# Nanobody mutations against arsenate reductase

The nanobody covers a surface loop of arsenate reductase from Pseudomonadota, along with parts of the helices on either side. This patch mixes hydrophobic side chains with polar and charged ones. All structures here are computed, and designs are ranked by predicted interface scores, with no affinity measured.

Target sequence: MSRKVTIYHNPRCSKSRETLALLKDKGVEPEVVLYLDTPPDADTLKQLLKQLGFSSARQLMRHKEDLYRELILADPALTEDQLIAAMIDNPRLIERPIVVNEKGARIGRPPEAVLEILP

Starting nanobody (VHH): EVQLLESGGGLVQPGGSLRLSCAASGFTFSSYKSSWVRQAPGKGPEWVSGIGVSGSTTYYADSVKGRFTISRDNSKNTLYLQMNSLRAEDTAVYYCARTSLTSSGRLRMYRGQGTLVTVSS

Folding the sequences together gives this model.
């Protein structure tokens, strides 16, 4: 039984703040990862995609971010490794917050979605 | 040195057709997927169409599907875009593009200077 919960957090994002507050209200003290300062590596992103149940890195991206258009990330010829590299180089592309534990991962949009993986 | 040179742009009336070409040099063209990207005045770049290394797999943005046809001739190192039923909103500078990972694993897009397509009565 794992008690470790991680949140990939952006303090400037209201949904990320609301999700962190919700976790604390439920008695969870998560490990906070400020992913804009310490971007996840490729192996971490691949593991997050599996834990989220995503089949493509695009599902973890913020499609309305200007960089998504500027880097032409809609091009279906891009490989998964290329999409992951784009997120490593440009962590603003990563959708947030992401809450992770031993049961899986959820994006806190809405914040209440993360309750699905809490004990 | 990767070089991509677009040509075939011009002024055309709505409903008209143009065929764009892109001459590739400085790399093994047949080893890379290729795409067309366009940029309208005052707007960001928009992916238009893509094609696999052999030319058998093609992809299109919804805005051009059914009107544009991408193709390639690997023996001539050339990428093509046949544009039919052109509309005013197709007005843009069109670029051919190739993307790849750098040795450090970063995504890099190569494109040429572009060719202007103006659709206007």
């Amino acid at each position: 039984m794992s008690r470790k919960v991680t949140i990939y957090h952006n303090p400037r994002c209201s949904k990320s703040r609301e999700t962190l507050a919700l976790l604390k209200d439920k008695g969870v003290e998560p490990e906070v990862v400020l992913y804009l300062d310490t971007p996840p590596d490729a192996d971490t992103l691949k593991q997050l995609l599996k834990q989220l149940g995503f089949s493509s890195a695009r599902q973890l991206m913020r499609h309305k971010e200007d960089l998504y258009r500027e880097l032409i990330l809609a091009d279906p010829a891009l490989t998964e490794d290329q999409l992951i590299a784009a997120m490593i180089d440009n962590p603003r592309l990563i959708e947030r917050p992401i809450v992770v534990n031993e049961k899986g991962a959820r994006i806190g949009r809405p914040p209440e979605a993360v309750l699905e993986i809490l004990p | 040195e990767v070089q991509l040179l677009e040509s075939g742009g011009g002024l055309v009336q709505p409903g008209g057709s143009l065929r764009l070409s892109c001459a590739a040099s400085g790399f093994t063209f047949s080893s890379y997927k290729s795409s067309w990207v366009r940029q309208a005045p005052g707007k960001g770049p928009e992916w238009v169409s893509g094609i696999g290394v052999s030319g058998s797999t093609t992809y299109y943005a919804d805005s051009v599907k059914g009107r544009f046809t991408i193709s390639r001739d690997n023996s001539k190192n050339t990428l093509y875009l046949q544009m039919n039923s052109l509309r005013a909103e197709d007005t843009a500078v069109y670029y051919c593009a190739r993307t790849s990972l750098t040795s450090s694993g970063r995504l890099r897009m190569y494109r040429g200077q572009g060719t202007l397509v103006t659709v206007s009565s």

Numbering runs sequentially along each chain and follows no antibody scheme. At the start, the binder's framework, CDR1 and CDR2 meet the target between R69 and A77, while CDR3 touches target I72, L78, Q82 and D89. This sequence is the first running best, and each design mutates whichever sequence holds that place at the time.

## 1. L101→G

With L101→G in CDR3, the design scores below the running best. Leucine rests against target Q82, whereas the glycine variant cannot be placed reliably. Glycine removes that packing surface and loosens the backbone, and either effect could account for the drop.

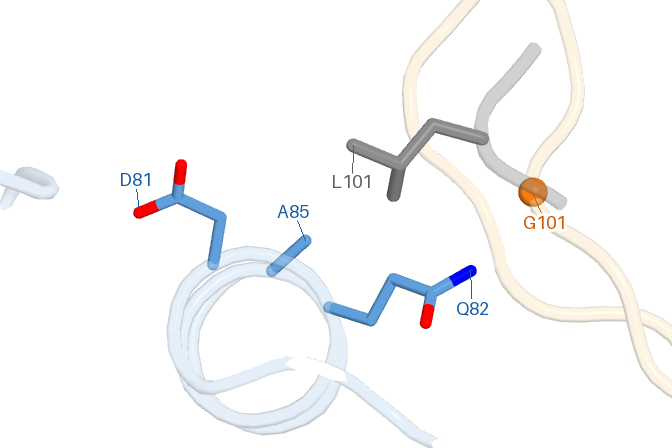
L101→G near target D81, Q82 and A85, with the old side chain in gray, the new in orange and target residues in blue. Dashes in these pictures mark polar contacts in a single prediction; only those that persist from model to model count as bonds in the text.

## 2. G105→D

The CDR3 mutation G105→D is expected to give a weaker binder. Glycine only grazes target A85, and the aspartate design has no trustworthy pose. A negative charge may be unwelcome beside a target helix that already carries D81 and D89.

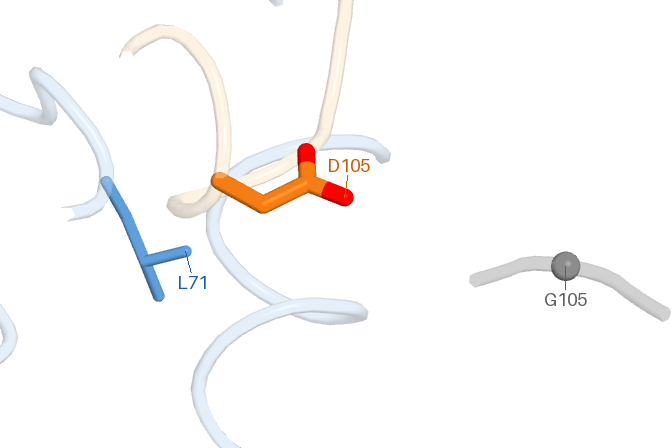
G105→D laid onto the earlier design's pose, with target L71 drawn.

## 3. S35→A

S35→A, in CDR1, scores below the running best. Serine sits at the edge of contact with target D75, and the alanine variant's placement is uncertain. Since only a hydroxyl is removed, a polar group seems useful near this carboxylate.

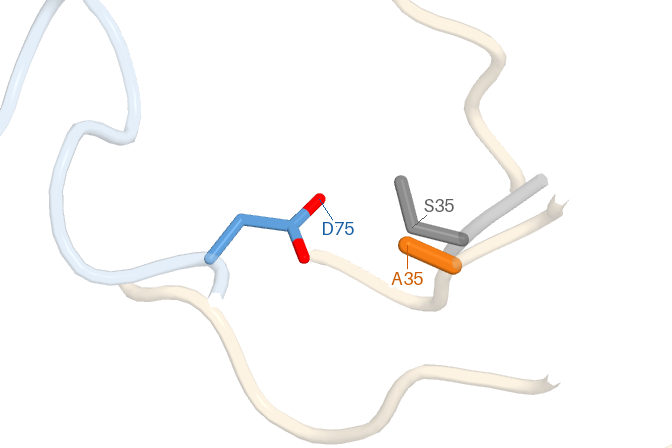
S35→A beside target D75.

## 4. L107→I

A weaker binder is expected from L107→I in CDR3. Leucine lies against target Q82, but no dependable complex emerges with isoleucine. The two are alike in size and hydrophobicity, so shape is the likely issue: isoleucine branches closer to the backbone.

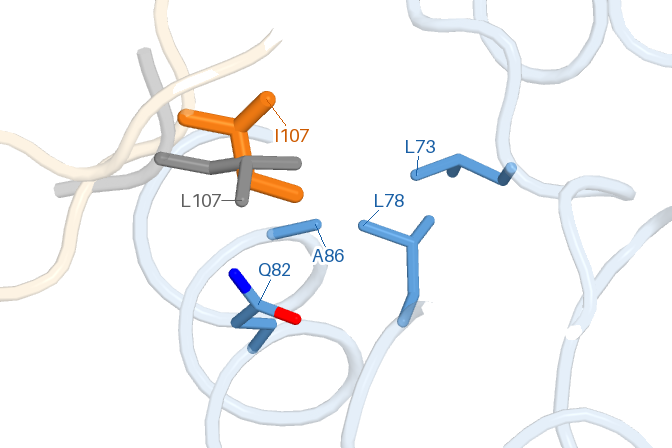
L107→I among target L73, L78, Q82 and A86.

## 5. R106→Y

The design carrying R106→Y in CDR3 scores about level with the running best. Arginine both touches target D89 and forms a salt bridge with it, while tyrosine keeps only the packing. The charge pair therefore looks dispensable when a ring takes its place. The running best retains arginine.

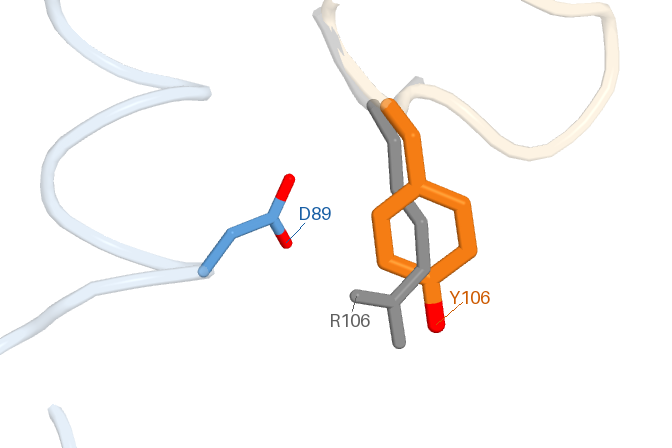
R106→Y next to target D89.

## 6. R106→N

At the same position, R106→N scores below the running best. Arginine's packing and salt bridge with target D89 give way to an uncertain binding mode. Asparagine can form hydrogen bonds, but it may offer too little reach or surface to lie against the aspartate.

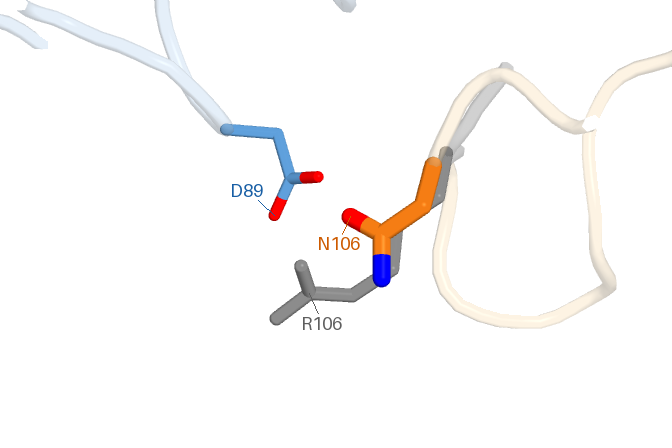
R106→N with target D89.

## 7. K33→W

K33→W in CDR1 is expected to make a weaker binder. Lysine leans on target A77 and hydrogen-bonds to its backbone. The tryptophan design does not settle into a reliable pose, perhaps because a broad, rigid ring fits poorly where a slender, flexible chain lay.

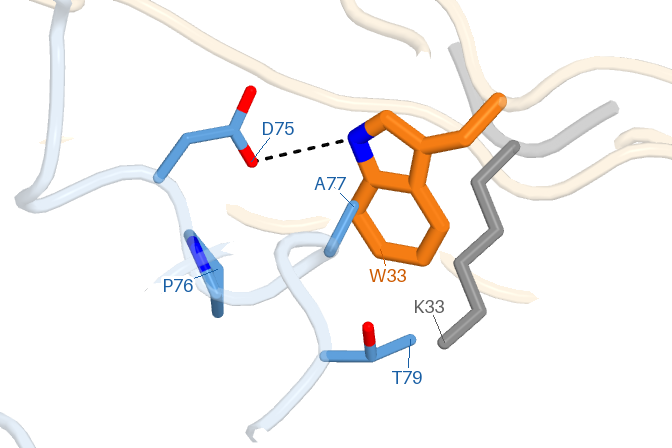
K33→W near target D75, P76, A77 and T79.

## 8. L101→Y

Introducing L101→Y into CDR3 gives a design that scores below the running best. Leucine contacts target Q82, and the model is unsure where the tyrosine variant sits. With glycine also disfavored, the position seems to suit a medium-sized aliphatic side chain.

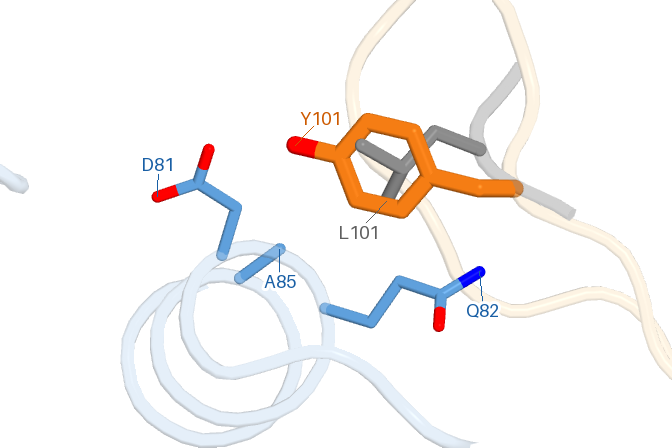
L101→Y alongside target D81, Q82 and A85.

## 9. Y59→I

The CDR2 mutation Y59→I scores below the running best. Tyrosine lies against target P76, while the isoleucine design lacks a well-defined pose. Aromatic faces often pair well with proline rings, and a branched aliphatic group probably makes a poor substitute.

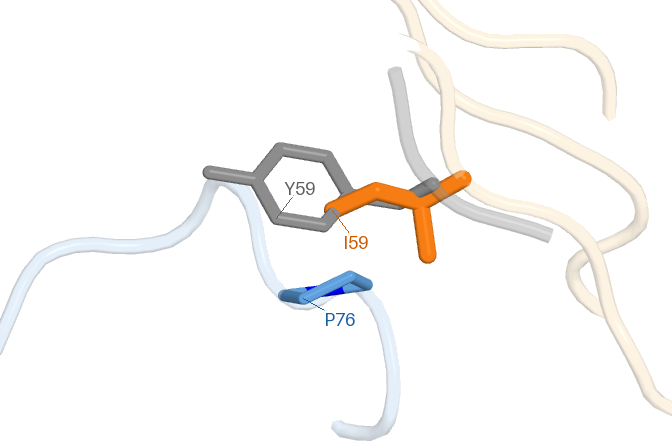
Y59→I beside target P76.

## 10. R106→H

With R106→H in CDR3, the design is expected to be a stronger binder. Histidine preserves the packing against target D89 and replaces the salt bridge with a hydrogen bond. It may combine what tyrosine and asparagine each partly offer: a ring to pack with and a well-placed donor. H106 is carried forward in the new running best.

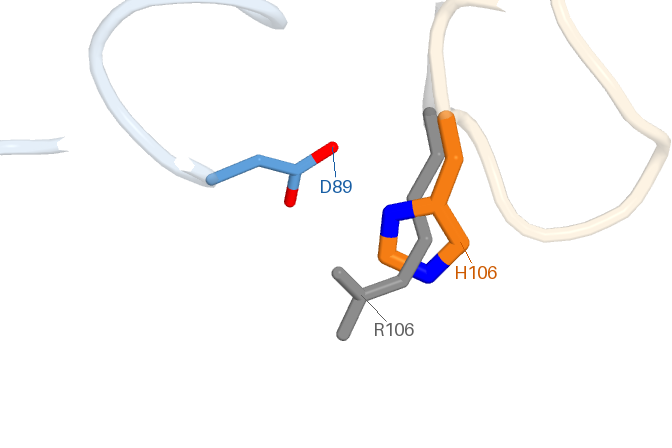
R106→H next to target D89.

## 11. G105→F

G105→F in CDR3 scores far below the running best. Glycine makes only glancing contact with target A85, and the phenylalanine variant cannot be positioned with confidence. No modelled contact explains the size of the drop.

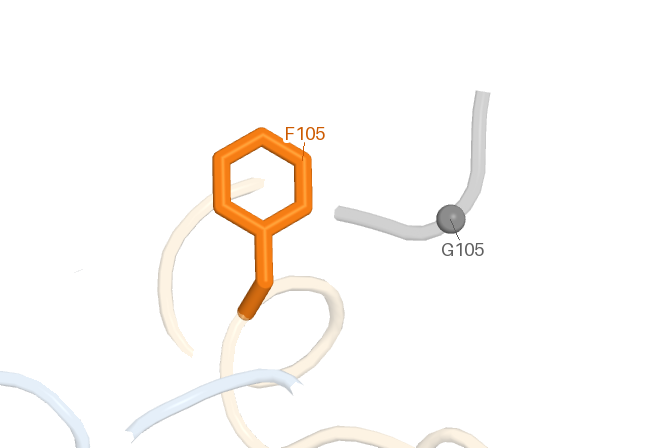
G105→F laid onto the earlier design's pose, with no target residue close enough to be drawn.

## 12. Y59→R

A much weaker binder is expected from Y59→R in CDR2. The tyrosine ring that covers target P76 is gone, and the resulting pose is unreliable. A flexible, charged side chain is plausibly a poor partner for proline, which, like the isoleucine result, suggests a need for a ring.

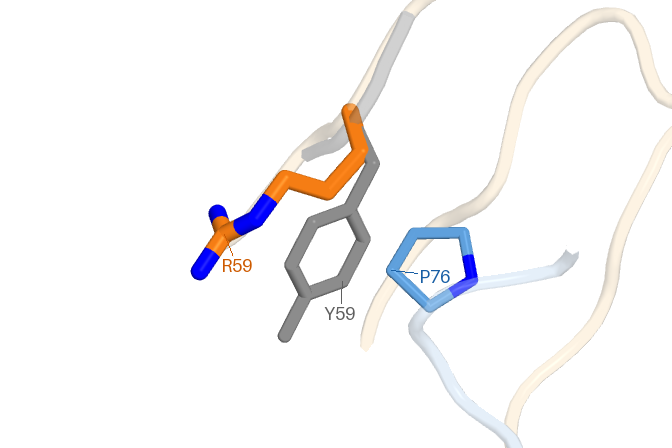
Y59→R with target P76.

## 13. S100→Y

The design with S100→Y in CDR3 scores far below the running best. Serine just brushes target Q82, and tyrosine yields no convincing placement. The large ring might crowd the interface or reshape CDR3, but the contacts do not settle this.

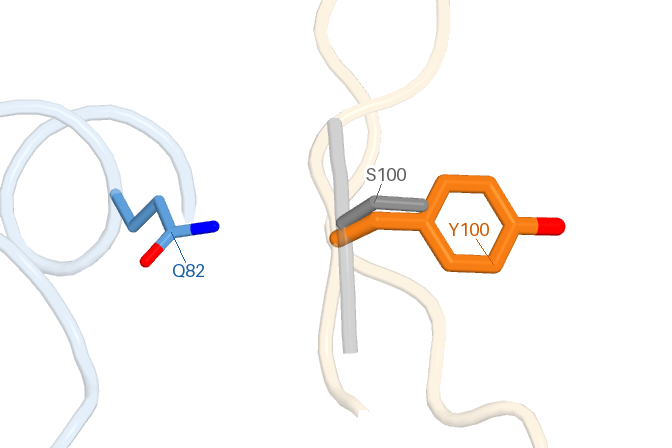
S100→Y near target Q82.

## 14. L101→Y

L101→Y, now in a CDR3 containing H106, is expected to give a much weaker binder. Once more, leucine's contact with target Q82 is exchanged for an uncertain pose. Tyrosine fares poorly in both backgrounds, which strengthens the inference that it is too bulky or wrongly shaped here.

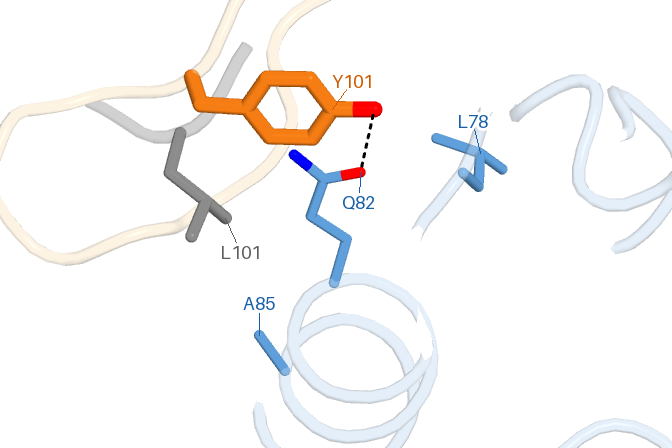
L101→Y among target L78, Q82 and A85.

## 15. T99→Y

T99→Y in CDR3 scores far above the running best. Threonine packs only against target L78. Tyrosine keeps that contact, extends across target D75 and A77, and hydrogen-bonds to D75.

Nearby, binder S35 gains its own hydrogen bond to target D75 and binder L107 reaches target L78, although binder K33 loses its hydrogen bond to the backbone of target A77. The ring probably fills space along the target loop while delivering its hydroxyl to the carboxylate. Y99 joins H106 in the running best.

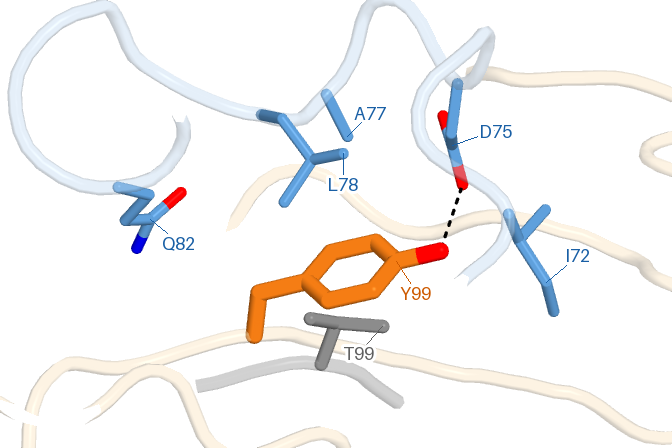
T99→Y with target I72, D75, A77, L78 and Q82.

## 16. S35→K

With S35→K in CDR1, the design is expected to be a much weaker binder. Serine's hydrogen bond to target D75 becomes a salt bridge, but binder Y99 loses its hydrogen bond to D75 and its packing against target D75 and A77.

Y99 bonds instead to the backbone of target L71, binder K33 regains its backbone bond to target A77, and binder P45 picks up contact with target R69. These gains apparently fail to compensate. The long lysine seems to win its charge pair by displacing the tyrosine from a better arrangement.

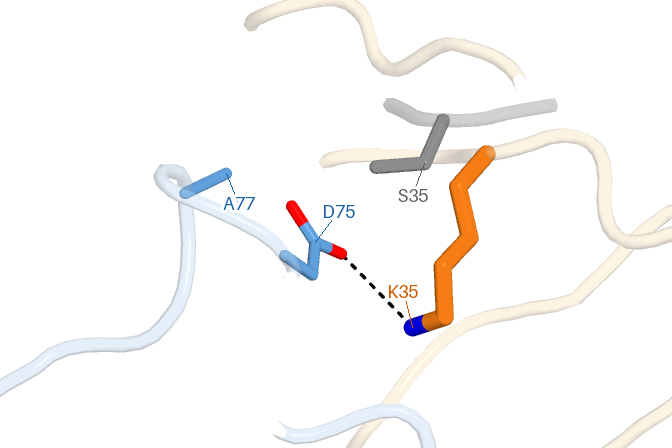
S35→K near target D75 and A77.

## 17. L107→V

The CDR3 mutation L107→V scores below the running best. Leucine now spans target L78 and Q82, whereas the shorter valine reaches only Q82. Together with the isoleucine result, this suggests that leucine's length and more distant branch point suit the site.

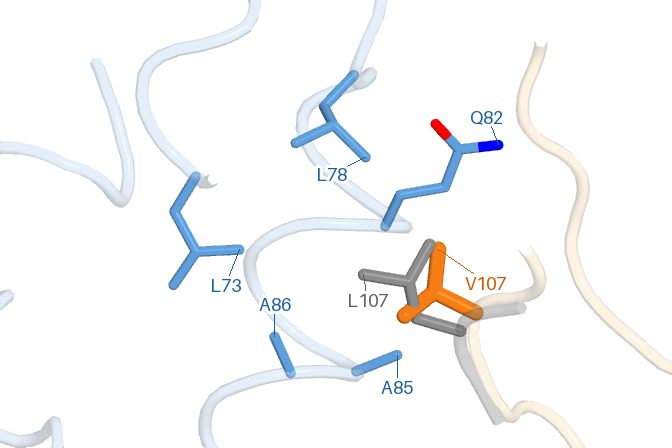
L107→V among target L73, L78, Q82, A85 and A86.

## 18. G105→F

G105→F, this time in a CDR3 containing both Y99 and H106, scores above the running best. Where glycine hardly meets target A85, phenylalanine settles against target A42, D81, I84, A85 and I88, a mostly hydrophobic patch suited to a nonpolar ring.

The same mutation scores far below the running best in design 11, and the two backgrounds differ only by T99→Y. One reading is that Y99 anchors CDR3 so that the phenylalanine can reach this patch. F105 is carried forward.

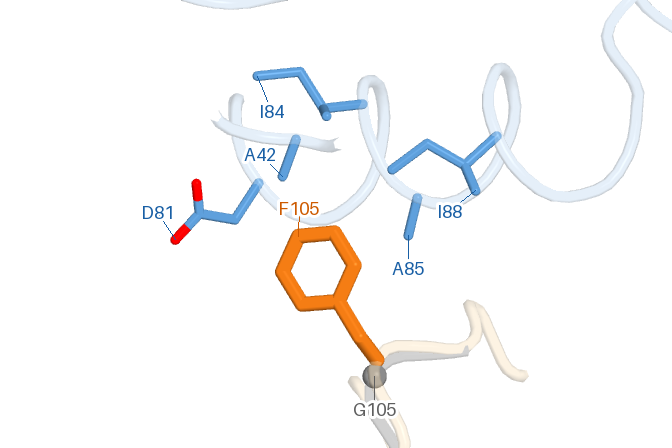
G105→F with target A42, D81, I84, A85 and I88.

## 19. Y59→F

Y59→F in CDR2 leaves the predicted binding about unchanged. Phenylalanine rests on target P76 just as tyrosine does. Given the isoleucine and arginine results, the aromatic ring appears to matter and its hydroxyl to add little. The running best keeps Y59.

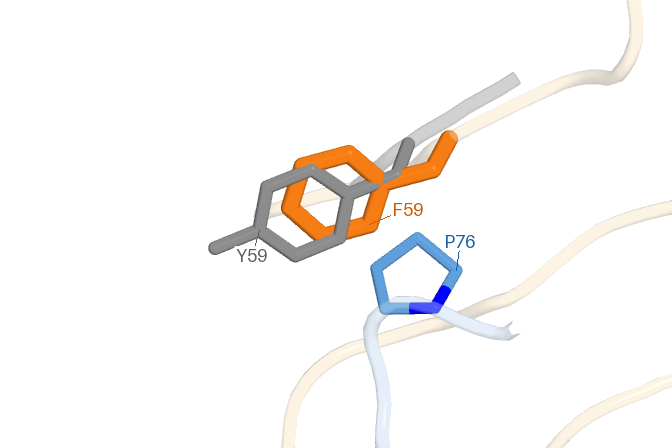
Y59→F beside target P76.

## The best design

The overall best carries T99→Y, G105→F and R106→H, all in CDR3. It scores far above the starting nanobody, and its interface is predicted with confidence.

Final sequence: EVQLLESGGGLVQPGGSLRLSCAASGFTFSSYKSSWVRQAPGKGPEWVSGIGVSGSTTYYADSVKGRFTISRDNSKNTLYLQMNSLRAEDTAVYYCARYSLTSSFHLRMYRGQGTLVTVSS

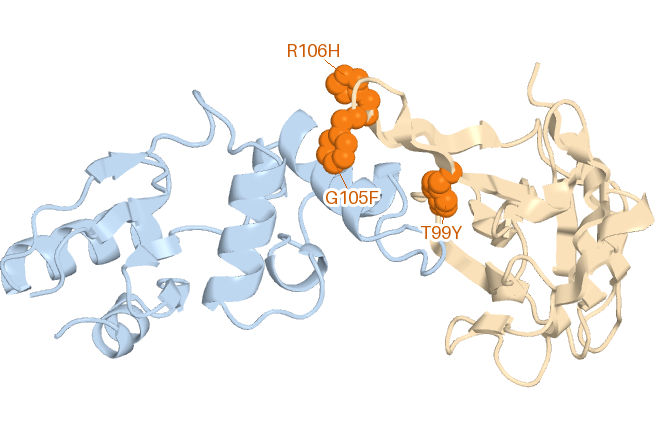
The whole final complex, with the target in pale blue, the binder in pale orange and the side chains that differ from the start as orange spheres.

## What this target wants from a binder

On the target loop, the predictions favor neutral hydrogen-bond donors around D75, supplied by binder S35, W47 and Y99. Tyrosine at 99 brings the largest predicted gain and also covers target A77 and L78. Target P76 is best met by an aromatic ring at binder position 59, either tyrosine or phenylalanine. Binder V37, P45 and M109 surround target I72, although they, like W47, are not varied here.

Along the following target helix, the predictions favor leucines at binder positions 101 and 107 against Q82, and histidine at 106 to pack and hydrogen-bond with target D89. Phenylalanine at binder position 105 suits the hydrophobic patch around target I84 and I88, but it helps only with Y99 present.

The predictions disfavor tryptophan at binder position 33, tyrosine at 100 or 101, glycine at 101, aspartate at 105 and asparagine at 106. They also argue against isoleucine or valine at 107, and against trading the ring at 59 for isoleucine or arginine. At binder position 35 they favor a small, polar side chain: alanine lacks the hydroxyl, and lysine, despite its salt bridge, costs Y99 its hold on target D75.